# Side-chain swaps in a minibinder for a phytanoyl-CoA dioxygenase family protein

The target is a bacterial protein of the phytanoyl-CoA dioxygenase family.

Target sequence: MLTEQQYLHFQTFGFVALRQVFTPDEFKRLDAEFNSALEAAYRHAPYDGTTRHWVPMMGPSTPVFASLLEDARICEVAEQLYGEDTLGIITDANRYVGDTRWHPDTGSIHQFGVKFAFYLEAVGPETGALRIIPGSHKQPFHDKLKQAMPELNMNIQDVPAYICTSEPGDVFAFDLRCFHASYGGSDDRRMCTCVYYNNPKTPAQEEITRKQAKNSAKTPTSFNRPDDPIYDPHWLANPEGSAKRQRWLDRMRELGYFEAA

Starting minibinder: MDEEFSELFKKVKEALEELLAAKDLKERIKLYKEKRELFSEAELMYLIGQQAGKLTPSSEEFREVMRPFFRKYFKSLEDESEE

Structure prediction before any mutation:
């Protein structure tokens, strides 16, 4: 749970730092599962450091990552920020290559939520730490940035922003509408996320959410793991009887997140 | 553009002094919210000026002022939020 000050910080600036959320032992398990999942992915597409690898971590081989979506230290923060009906969508793992350009994660202000990001190694200003333009989740600033960014001919590091320097165990929560980037990262920067979206309540929100869900349902399995489903059928069946997971699954099915062909 | 930006930047520097002089975290957050449009306008005008290739001493000074401020100010807010 966020303190009142952390909550106000997030509402004002669009992000908050959560220091040392994971214990060293938890982090070792996350690191091990990350490496195992990426090694399995290499059977189909060897990593050569030229393009980003993205791997969904909700499958049968990634139960530790999948469990993070229901971890109270994360999901209850998402619910505090966006309401108890907020949807837990996915966990993922990334091997990023170099810089990432300035962008928001959503293409519409009608789809929003929070991403929890953490790195498996220390990152800083010259080594690929997340950079966030404070307040860029709010209108009219968000739209004005969106208009300016396609024509921007400027180095990433020359944009004034907060640099999310982090150590292993730290987590940054940020609104999906915030403009963010990274600079100076290696060709193997290991970063993981837990993603929560708003539960749509207006026609505009529902329209964009159903479109995103349809695209998500048609997304092929990671190019690195074509034989694994994105979501573990066991996790989808919810044998543990988690009320929170069941609420997510019911709504996501209604919205079309699992309706592949 | 540079003359316009220099005037805006003077207002930004004054606002930063006011924020740093705030008595506590709640007052700093309140003042930042009141000045949000000023800071966003300054950042947008800086970005547009750089896009047009009009880098000037005022633009370079803006970067040198804003980078340490973001680092220091948000770190301060982070530390004080643990009550």
């Amino acid at each position: 749970m966020l303190t009142e000050q952390q909550y106000l910080h997030f509402q004002t600036f669009g992000f908050v730092a959560l220091r040392q959320v994971f214990t060293p032992d938890e982090f070792k398990r996350l690191d091990a599962e990350f490496n195992s999942a990426l090694e399995a992915a290499y059977r189909h597409a060897p990593y050569d450091g030229t393009t980003r690898h993205w791997v969904p971590m909700m499958g049968p081989s990634t139960p530790v990552f999948a469990s993070l979506l229901e971890d109270a230290r994360i999901c209850e923060v998402a619910e505090q920020l966006y309401g108890e009906d907020t949807l837990g969508i996915i966990t993922d793992a990334n091997r990023y290559v170099g810089d990432t350009r300035w962008h928001p994660d959503t293409g519409s202000i009608h789809q929003f939520g929070v991403k929890f990001a953490f790195y498996l190694e220390a990152v800083g200003p010259e080594t690929g730490a997340l950079r966030i333009i404070p307040g860029s989740h709010k209108q009219p600033f968000h739209d004005k940035l969106k208009q300016a960014m396609p024509e921007l001919n400027m180095n990433i590091q020359d944009v004034p922003a907060y640099i999310c320097t982090s150590e292993p165990g730290d987590v940054f929560a940020f609104d999906l509408r915030c403009f963010h980037a990274s600079y100076g990262g290696s060709d193997d920067r290991r970063m993981c996320t837990c993603v929560y979206y708003n539960n749509p309540k207006t026609p505009a929100q529902e329209e964009i959410t159903r479109k995103q869900a349809k695209n998500s349902a048609k997304t092929p399995t990671s190019f690195n793991r074509p034989d694994d489903p994105i979501y573990d059928p066991h996790w989808l069946a919810n044998p543990e009887g988690s009320a929170k997971r069941q609420r997510w699954l019911d709504r996501m099915r209604e919205l079309g997140y699992f309706e592949a062909a | 553009m540079d003359e316009e930006f220099s005037e805006l930047f003077k207002k930004v520097k004054e606002a930063l002094e006011e924020l740093l002089a705030a008595k506590d975290l709640k007052e700093r957050i309140k003042l930042y919210k009141e000045k949000r449009e000023l800071f966003s306008e300054a950042e947008l005008m800086y970005l547009i000026g750089q896009q047009a290739g009009k880098l000037t001493p005022s633009s370079e000074e803006f970067r040198e002022v804003m980078r340490p401020f973001f680092r220091k100010y948000f770190k301060s807010l982070e530390d004080e939020s643990e009550e």

Every structure and outcome here comes from computational prediction, and none from an experiment.

## 1. R63→A and E78→L

Assessed with R63→A and E78→L, both in its third helix, the binder is predicted to underperform the starting design. R63 originally forms a salt bridge with target D158, and E78 with target R19. Neither replacement can pair with a charge, which may explain the loss, but this candidate cannot be placed reliably on the target.

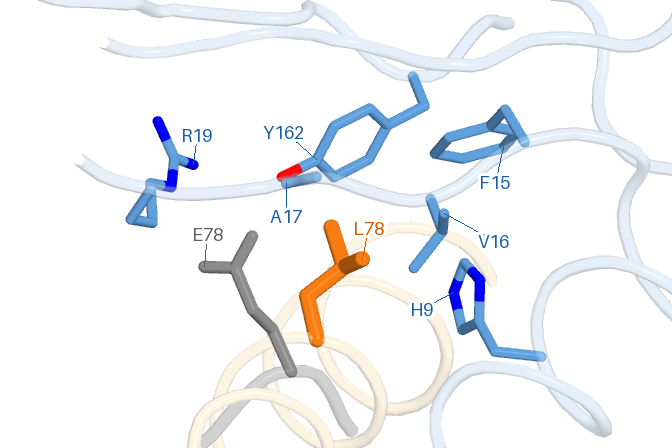
E78→L near target F15, A17 and R19, with the old side chain gray, the new one orange and target residues blue. These views use one predicted model apiece and draw its polar contacts as dashes; the discussion ignores those that don't recur across predictions.

## 2. Y32→F and Q51→D

Upon Y32→F and Q51→D in the second helix, the complex is expected to form less readily. Y32 lies against target T12 and F13, while Q51 hydrogen-bonds to target E151, including its backbone. Aspartate is shorter, lacks the amide donor and could repel E151. The candidate's position is uncertain, however, and losing the tyrosine hydroxyl may also matter.

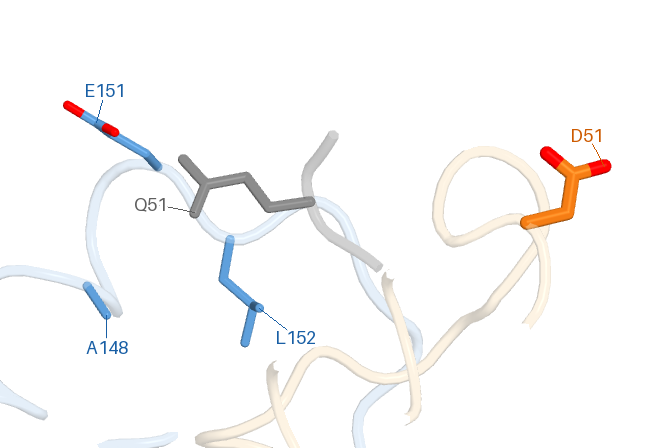
Q51→D, overlaid on the earlier design's pose, near target A148, E151 and L152.

## 3. Y46→F and E78→Q

If the binder is given Y46→F and E78→Q, it will likely bind the target worse. Y46, in the second helix, rests on target M154 and P160. Phenylalanine keeps the ring but drops the hydroxyl, and glutamine removes the charge that pairs with target R19. With no dependable model of the complex, either could be responsible.

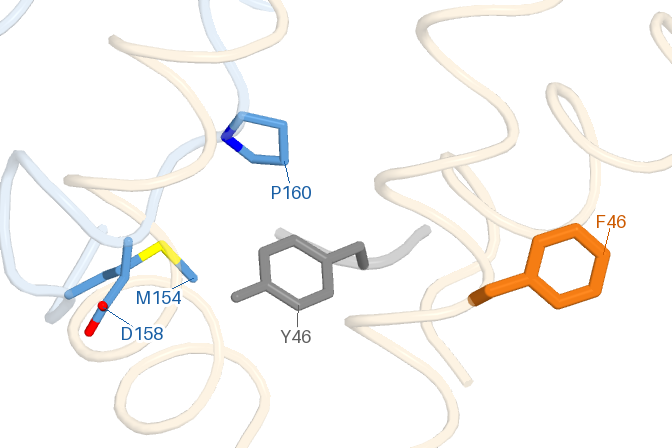
Y46→F, overlaid on the earlier design's pose, near target M154, D158 and P160.

## 4. R36→W and Q51→E

Following R36→W and Q51→E, the target is predicted to be bound worse than by the starting design. R36, in the second helix, sits near the like charge of target K138. Tryptophan removes that charge but adds bulk, while E51 would put an acid beside target E151. Repulsion there is plausible, though the new contacts remain unresolved.

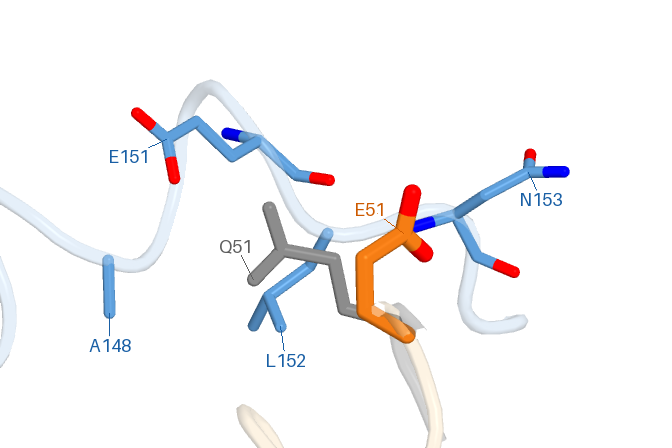
Q51→E near target E151, L152 and N153.

## 5. K33→E and Q50→R

Carrying K33→E and Q50→R in its second helix, the binder is predicted to bind better than the starting design. K33 merely touches target T12, whereas E33 also hydrogen-bonds to it and forms a salt bridge with target K138. Nearby, binder K26 pairs with target E4, and binder I29 and R36 engage T12.

R50 only grazes target M154, N155 and D158, where Q50 sat against M154. The contacts thus point toward the charge reversal at 33, though it is not tested alone. Both swaps are kept.

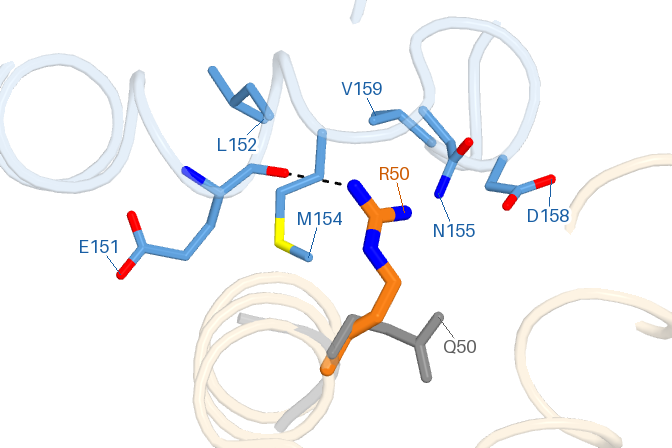
Q50→R near target M154, N155 and D158.

## 6. L44→Y and Y46→K

Assessed with L44→Y and Y46→K, the binder is predicted to fall far short of the best design so far. L44, in the second helix, nestles against target F141, K144 and L145, and Y46 covers target P160. Tyrosine may crowd the first site, and lysine offers the proline no ring. Both explanations are tentative because the candidate finds no trustworthy placement.

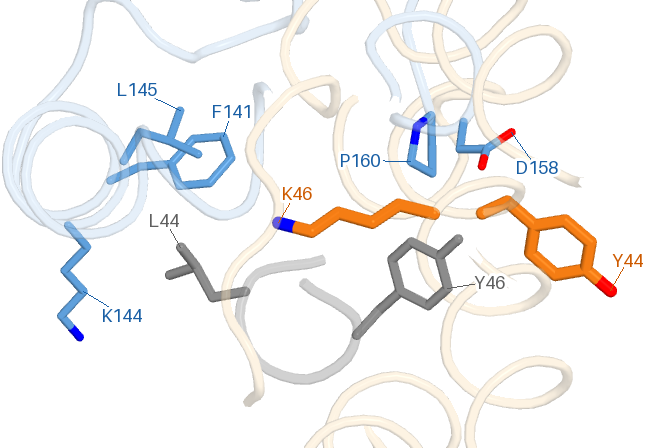
L44→Y and Y46→K, overlaid on the earlier design's pose, near target F141, K144, L145 and P160.

## 7. S40→R and L77→V

Upon S40→R and L77→V, the modelled complex forms less readily. Both sites keep their partners: position 40 in the second helix meets target F141, and 77 in the third meets target H9. Elsewhere, binder E33 loses its bridge to target K138, and binder I29 and R36 lose contacts with target T12. The long, positive arginine may disturb this neighborhood, but valine could contribute too.

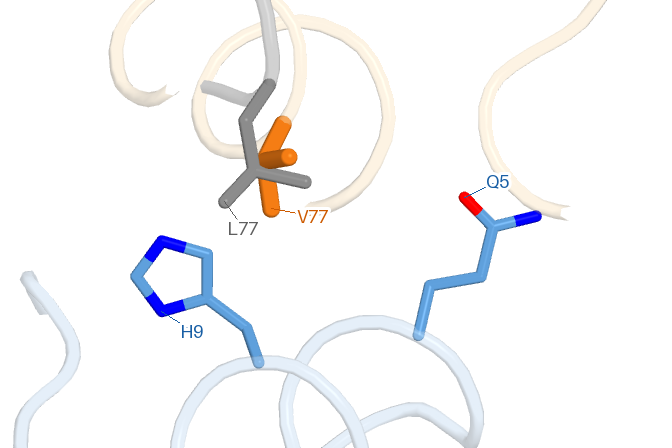
L77→V near target Q5 and H9.

## 8. R63→F and R67→S

If the binder is given R63→F and R67→S in its third helix, it will likely bind the target far better. By this stage R63 has no lasting contact, whereas F63 lies across target Q157, D158 and P160. S67 gives up the arginine's salt bridge with D158 and just brushes target P160 and A161. Binder Y46 gains a hydrogen bond to the D158 backbone.

Covering this loop with a ring appears to be worth more than the lost charge pair, although the swaps' shares cannot be separated. Both are carried forward.

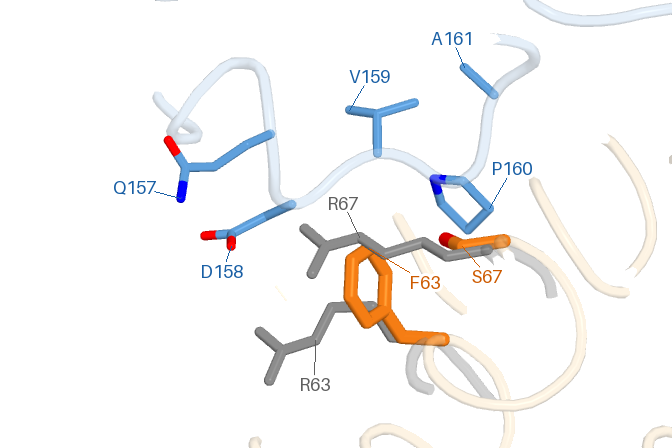
R63→F and R67→S near target Q157, D158, P160 and A161.

## 9. E43→I and Y73→E

Following E43→I and Y73→E, the target is expected to be bound better than by the best design so far. In the second helix, E43 touches target F141 and P160, while I43 retains only F141. In the third, Y73 skims target F13, and E73 has no persistent partner.

The contacts alone do not explain the gain. Isoleucine may simply suit a nonpolar surface better than an acid does. Both swaps stay.

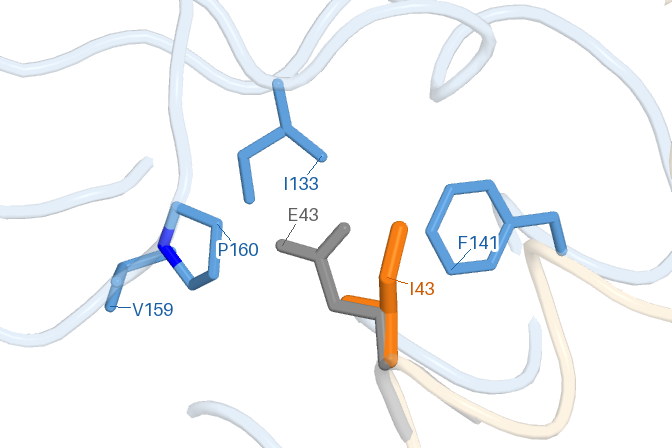
E43→I near target I133, F141, V159 and P160.

## 10. Q51→K and F70→Y

Carrying Q51→K and F70→Y, the binder is predicted to bind worse than the best design so far. Q51 here hydrogen-bonds to the backbone of target E151 and N153, whereas K51 bonds to that of L152. F70, in the third helix, spans target P134, P160 and A161, but Y70 keeps only P134.

The added hydroxyl may fit this nonpolar patch poorly. Acidic and basic replacements at 51 have now both accompanied losses, suggesting a preference for the neutral amide.

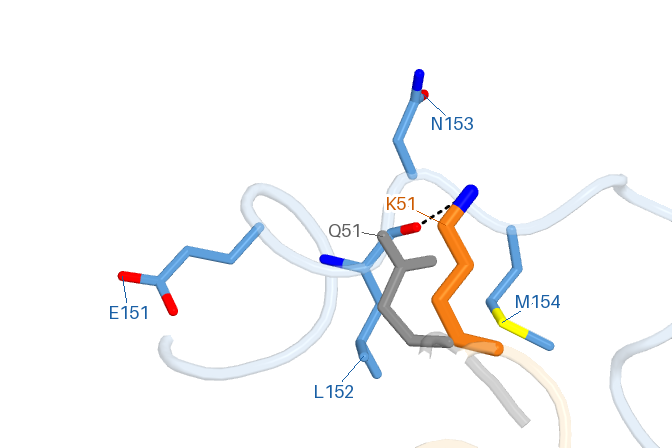
Q51→K near target E151, L152, N153 and M154.

## 11. M66→L and L77→V

Assessed with M66→L and L77→V in its third helix, the binder is predicted to perform far below the best design so far. M66 rests on target P160, which L66 scarcely reaches. V77 loses the leucine's hold on target H9, and binder F63 parts from target Q157. Both replacements are still hydrophobic but shorter, so reach seems to matter.

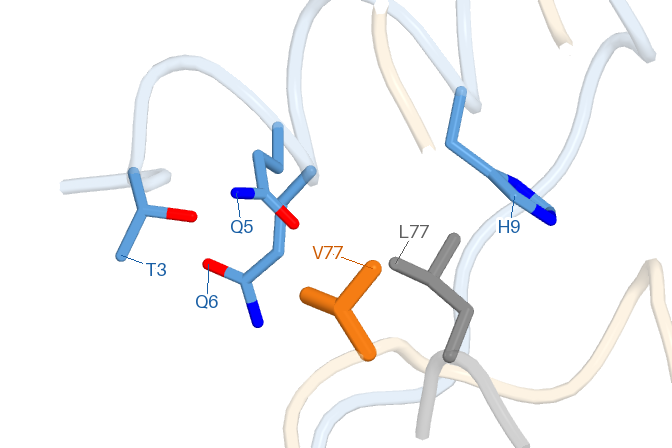
L77→V near target Q5, Q6 and H9.

## 12. L47→W and E82→Y

Upon L47→W and E82→Y, the complex is expected to form far less readily. L47, in the second helix, fits among target L152, M154 and V159, while E82, near the binder's C-terminus, has no regular partner. An oversized tryptophan in that hydrophobic cluster is the likelier cause, but the prediction yields no credible arrangement to confirm it.

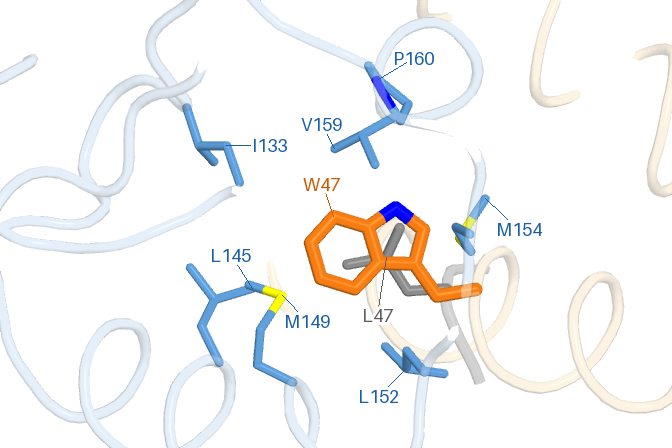
L47→W near target L145, L152, M154 and V159.

## 13. F74→Q and L77→S

If the binder is given F74→Q and L77→S in its third helix, it will likely bind the target far worse. F74 sits among target F13, F15, P134 and Y162, whereas Q74 makes only glancing contact with Y162. S77 lets go of target H9. The binder shifts, and its Y46 and F63 lose their contacts with target D158. Trading these large nonpolar groups for smaller polar ones probably removes an anchor.

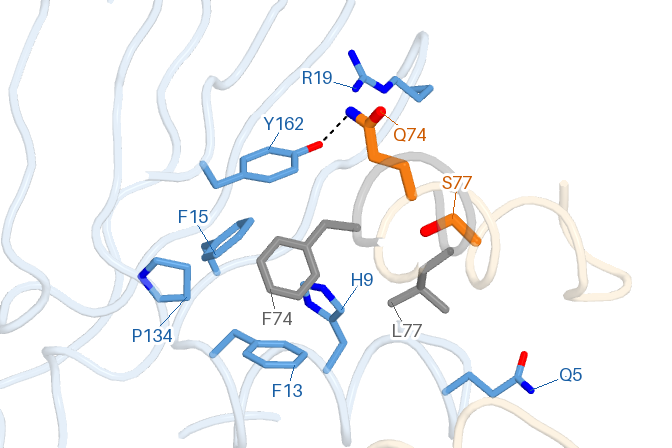
F74→Q and L77→S near target H9, F13, F15, P134 and Y162.

## 14. I29→M and F63→R

Following I29→M and F63→R, the target is predicted to be bound far worse than by the best design so far. I29, in the second helix, touches target L8, H9 and T12, while M29 meets T12 and F13. R63 hydrogen-bonds to the backbone of target Q157, but gives up the ring's broad coverage and approaches the positive target R131. Binder Y46 and R50 also lose their bonds to target D158.

This fits a preference for a ring at 63, though M29 may share the blame.

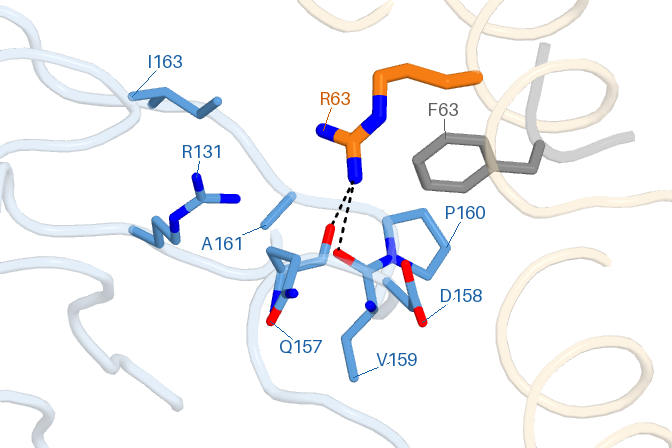
F63→R near target R131, Q157, D158 and P160.

## 15. V65→T and F74→Y

Carrying V65→T and F74→Y in its third helix, the binder is predicted to bind better than the best design so far. Position 65 makes no consistent contact before or after. Y74 keeps target F15 and Y162, exchanges F13 and P134 for H9, V16 and A17, and hydrogen-bonds to the A17 backbone. Binder E73 now meets target F13.

Tyrosine preserves the ring that glutamine lacked and adds a hydroxyl that can bond to an exposed strand, making it the probable source of the gain. Both swaps are retained.

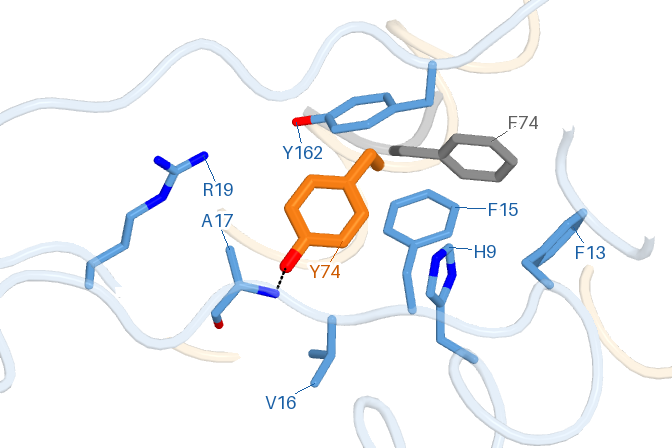
F74→Y near target H9, F15, V16, A17 and Y162.

## 16. K26→H and E78→L

Assessed with K26→H and E78→L, the binder is predicted to underperform the best design so far by a wide margin. K26, in the second helix, bridges to target E4 and touches L8, but H26 only brushes L8. L78 abandons target R19 for H9, F15, V16, A17 and Y162, the surface used by binder Y74, which moves back toward target F13 and P134. The new contacts apparently cannot repay the lost salt bridges and the displaced tyrosine.

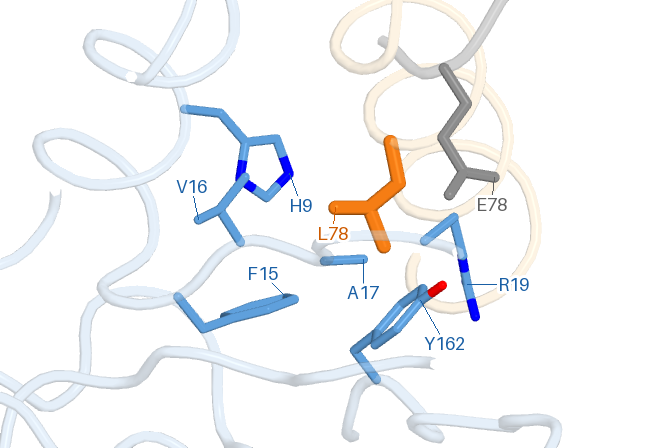
E78→L near target H9, F15, A17, R19 and Y162.

## The resulting design

Candidate 15 is the best overall, with a confidently modelled interface and far better predicted binding than the start. It carries K33→E, E43→I, Q50→R, R63→F, V65→T, R67→S, Y73→E and F74→Y.

Final minibinder: MDEEFSELFKKVKEALEELLAAKDLKERIKLYEEKRELFSEAILMYLIGRQAGKLTPSSEEFFETMSPFFRKEYKSLEDESEE

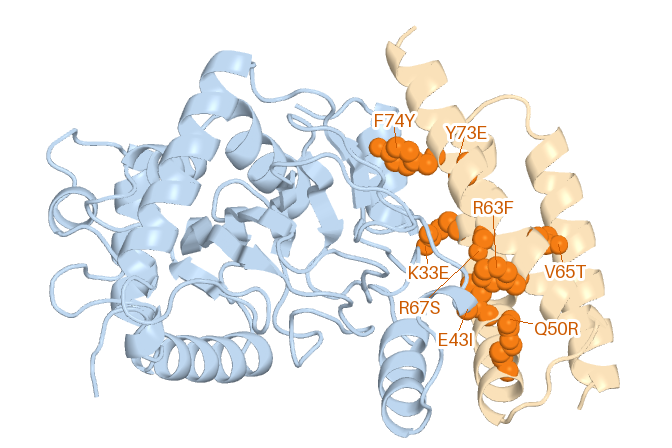
The final complex, with the target pale blue, the binder pale orange and side chains that differ from the start shown as orange spheres.

## What this target wants

Because swaps come in pairs, individual preferences are inferences. Around the target's D158–A161 loop, the predictions favor nonpolar coverage from binder F63, M66 and F70, supported by Y46 bonding to the D158 backbone and R50 pairing with its side chain. Beside target F141, L145, M154 and V159, they favor medium-sized aliphatic groups at binder positions 43, 44 and 47.

At the target's N-terminal helix and strand, they favor a ring at binder position 74, preferably tyrosine, flanked by I29 and L77. Polar support comes from binder K26 with target E4, E33 with target T12, and E78 with target R19, along with a neutral Q51.

The predictions argue against large rings at binder positions 44 and 47, shorter side chains at 66 and 77, a charge at 51, arginine at 40 or 63, and removal of the acid at 78.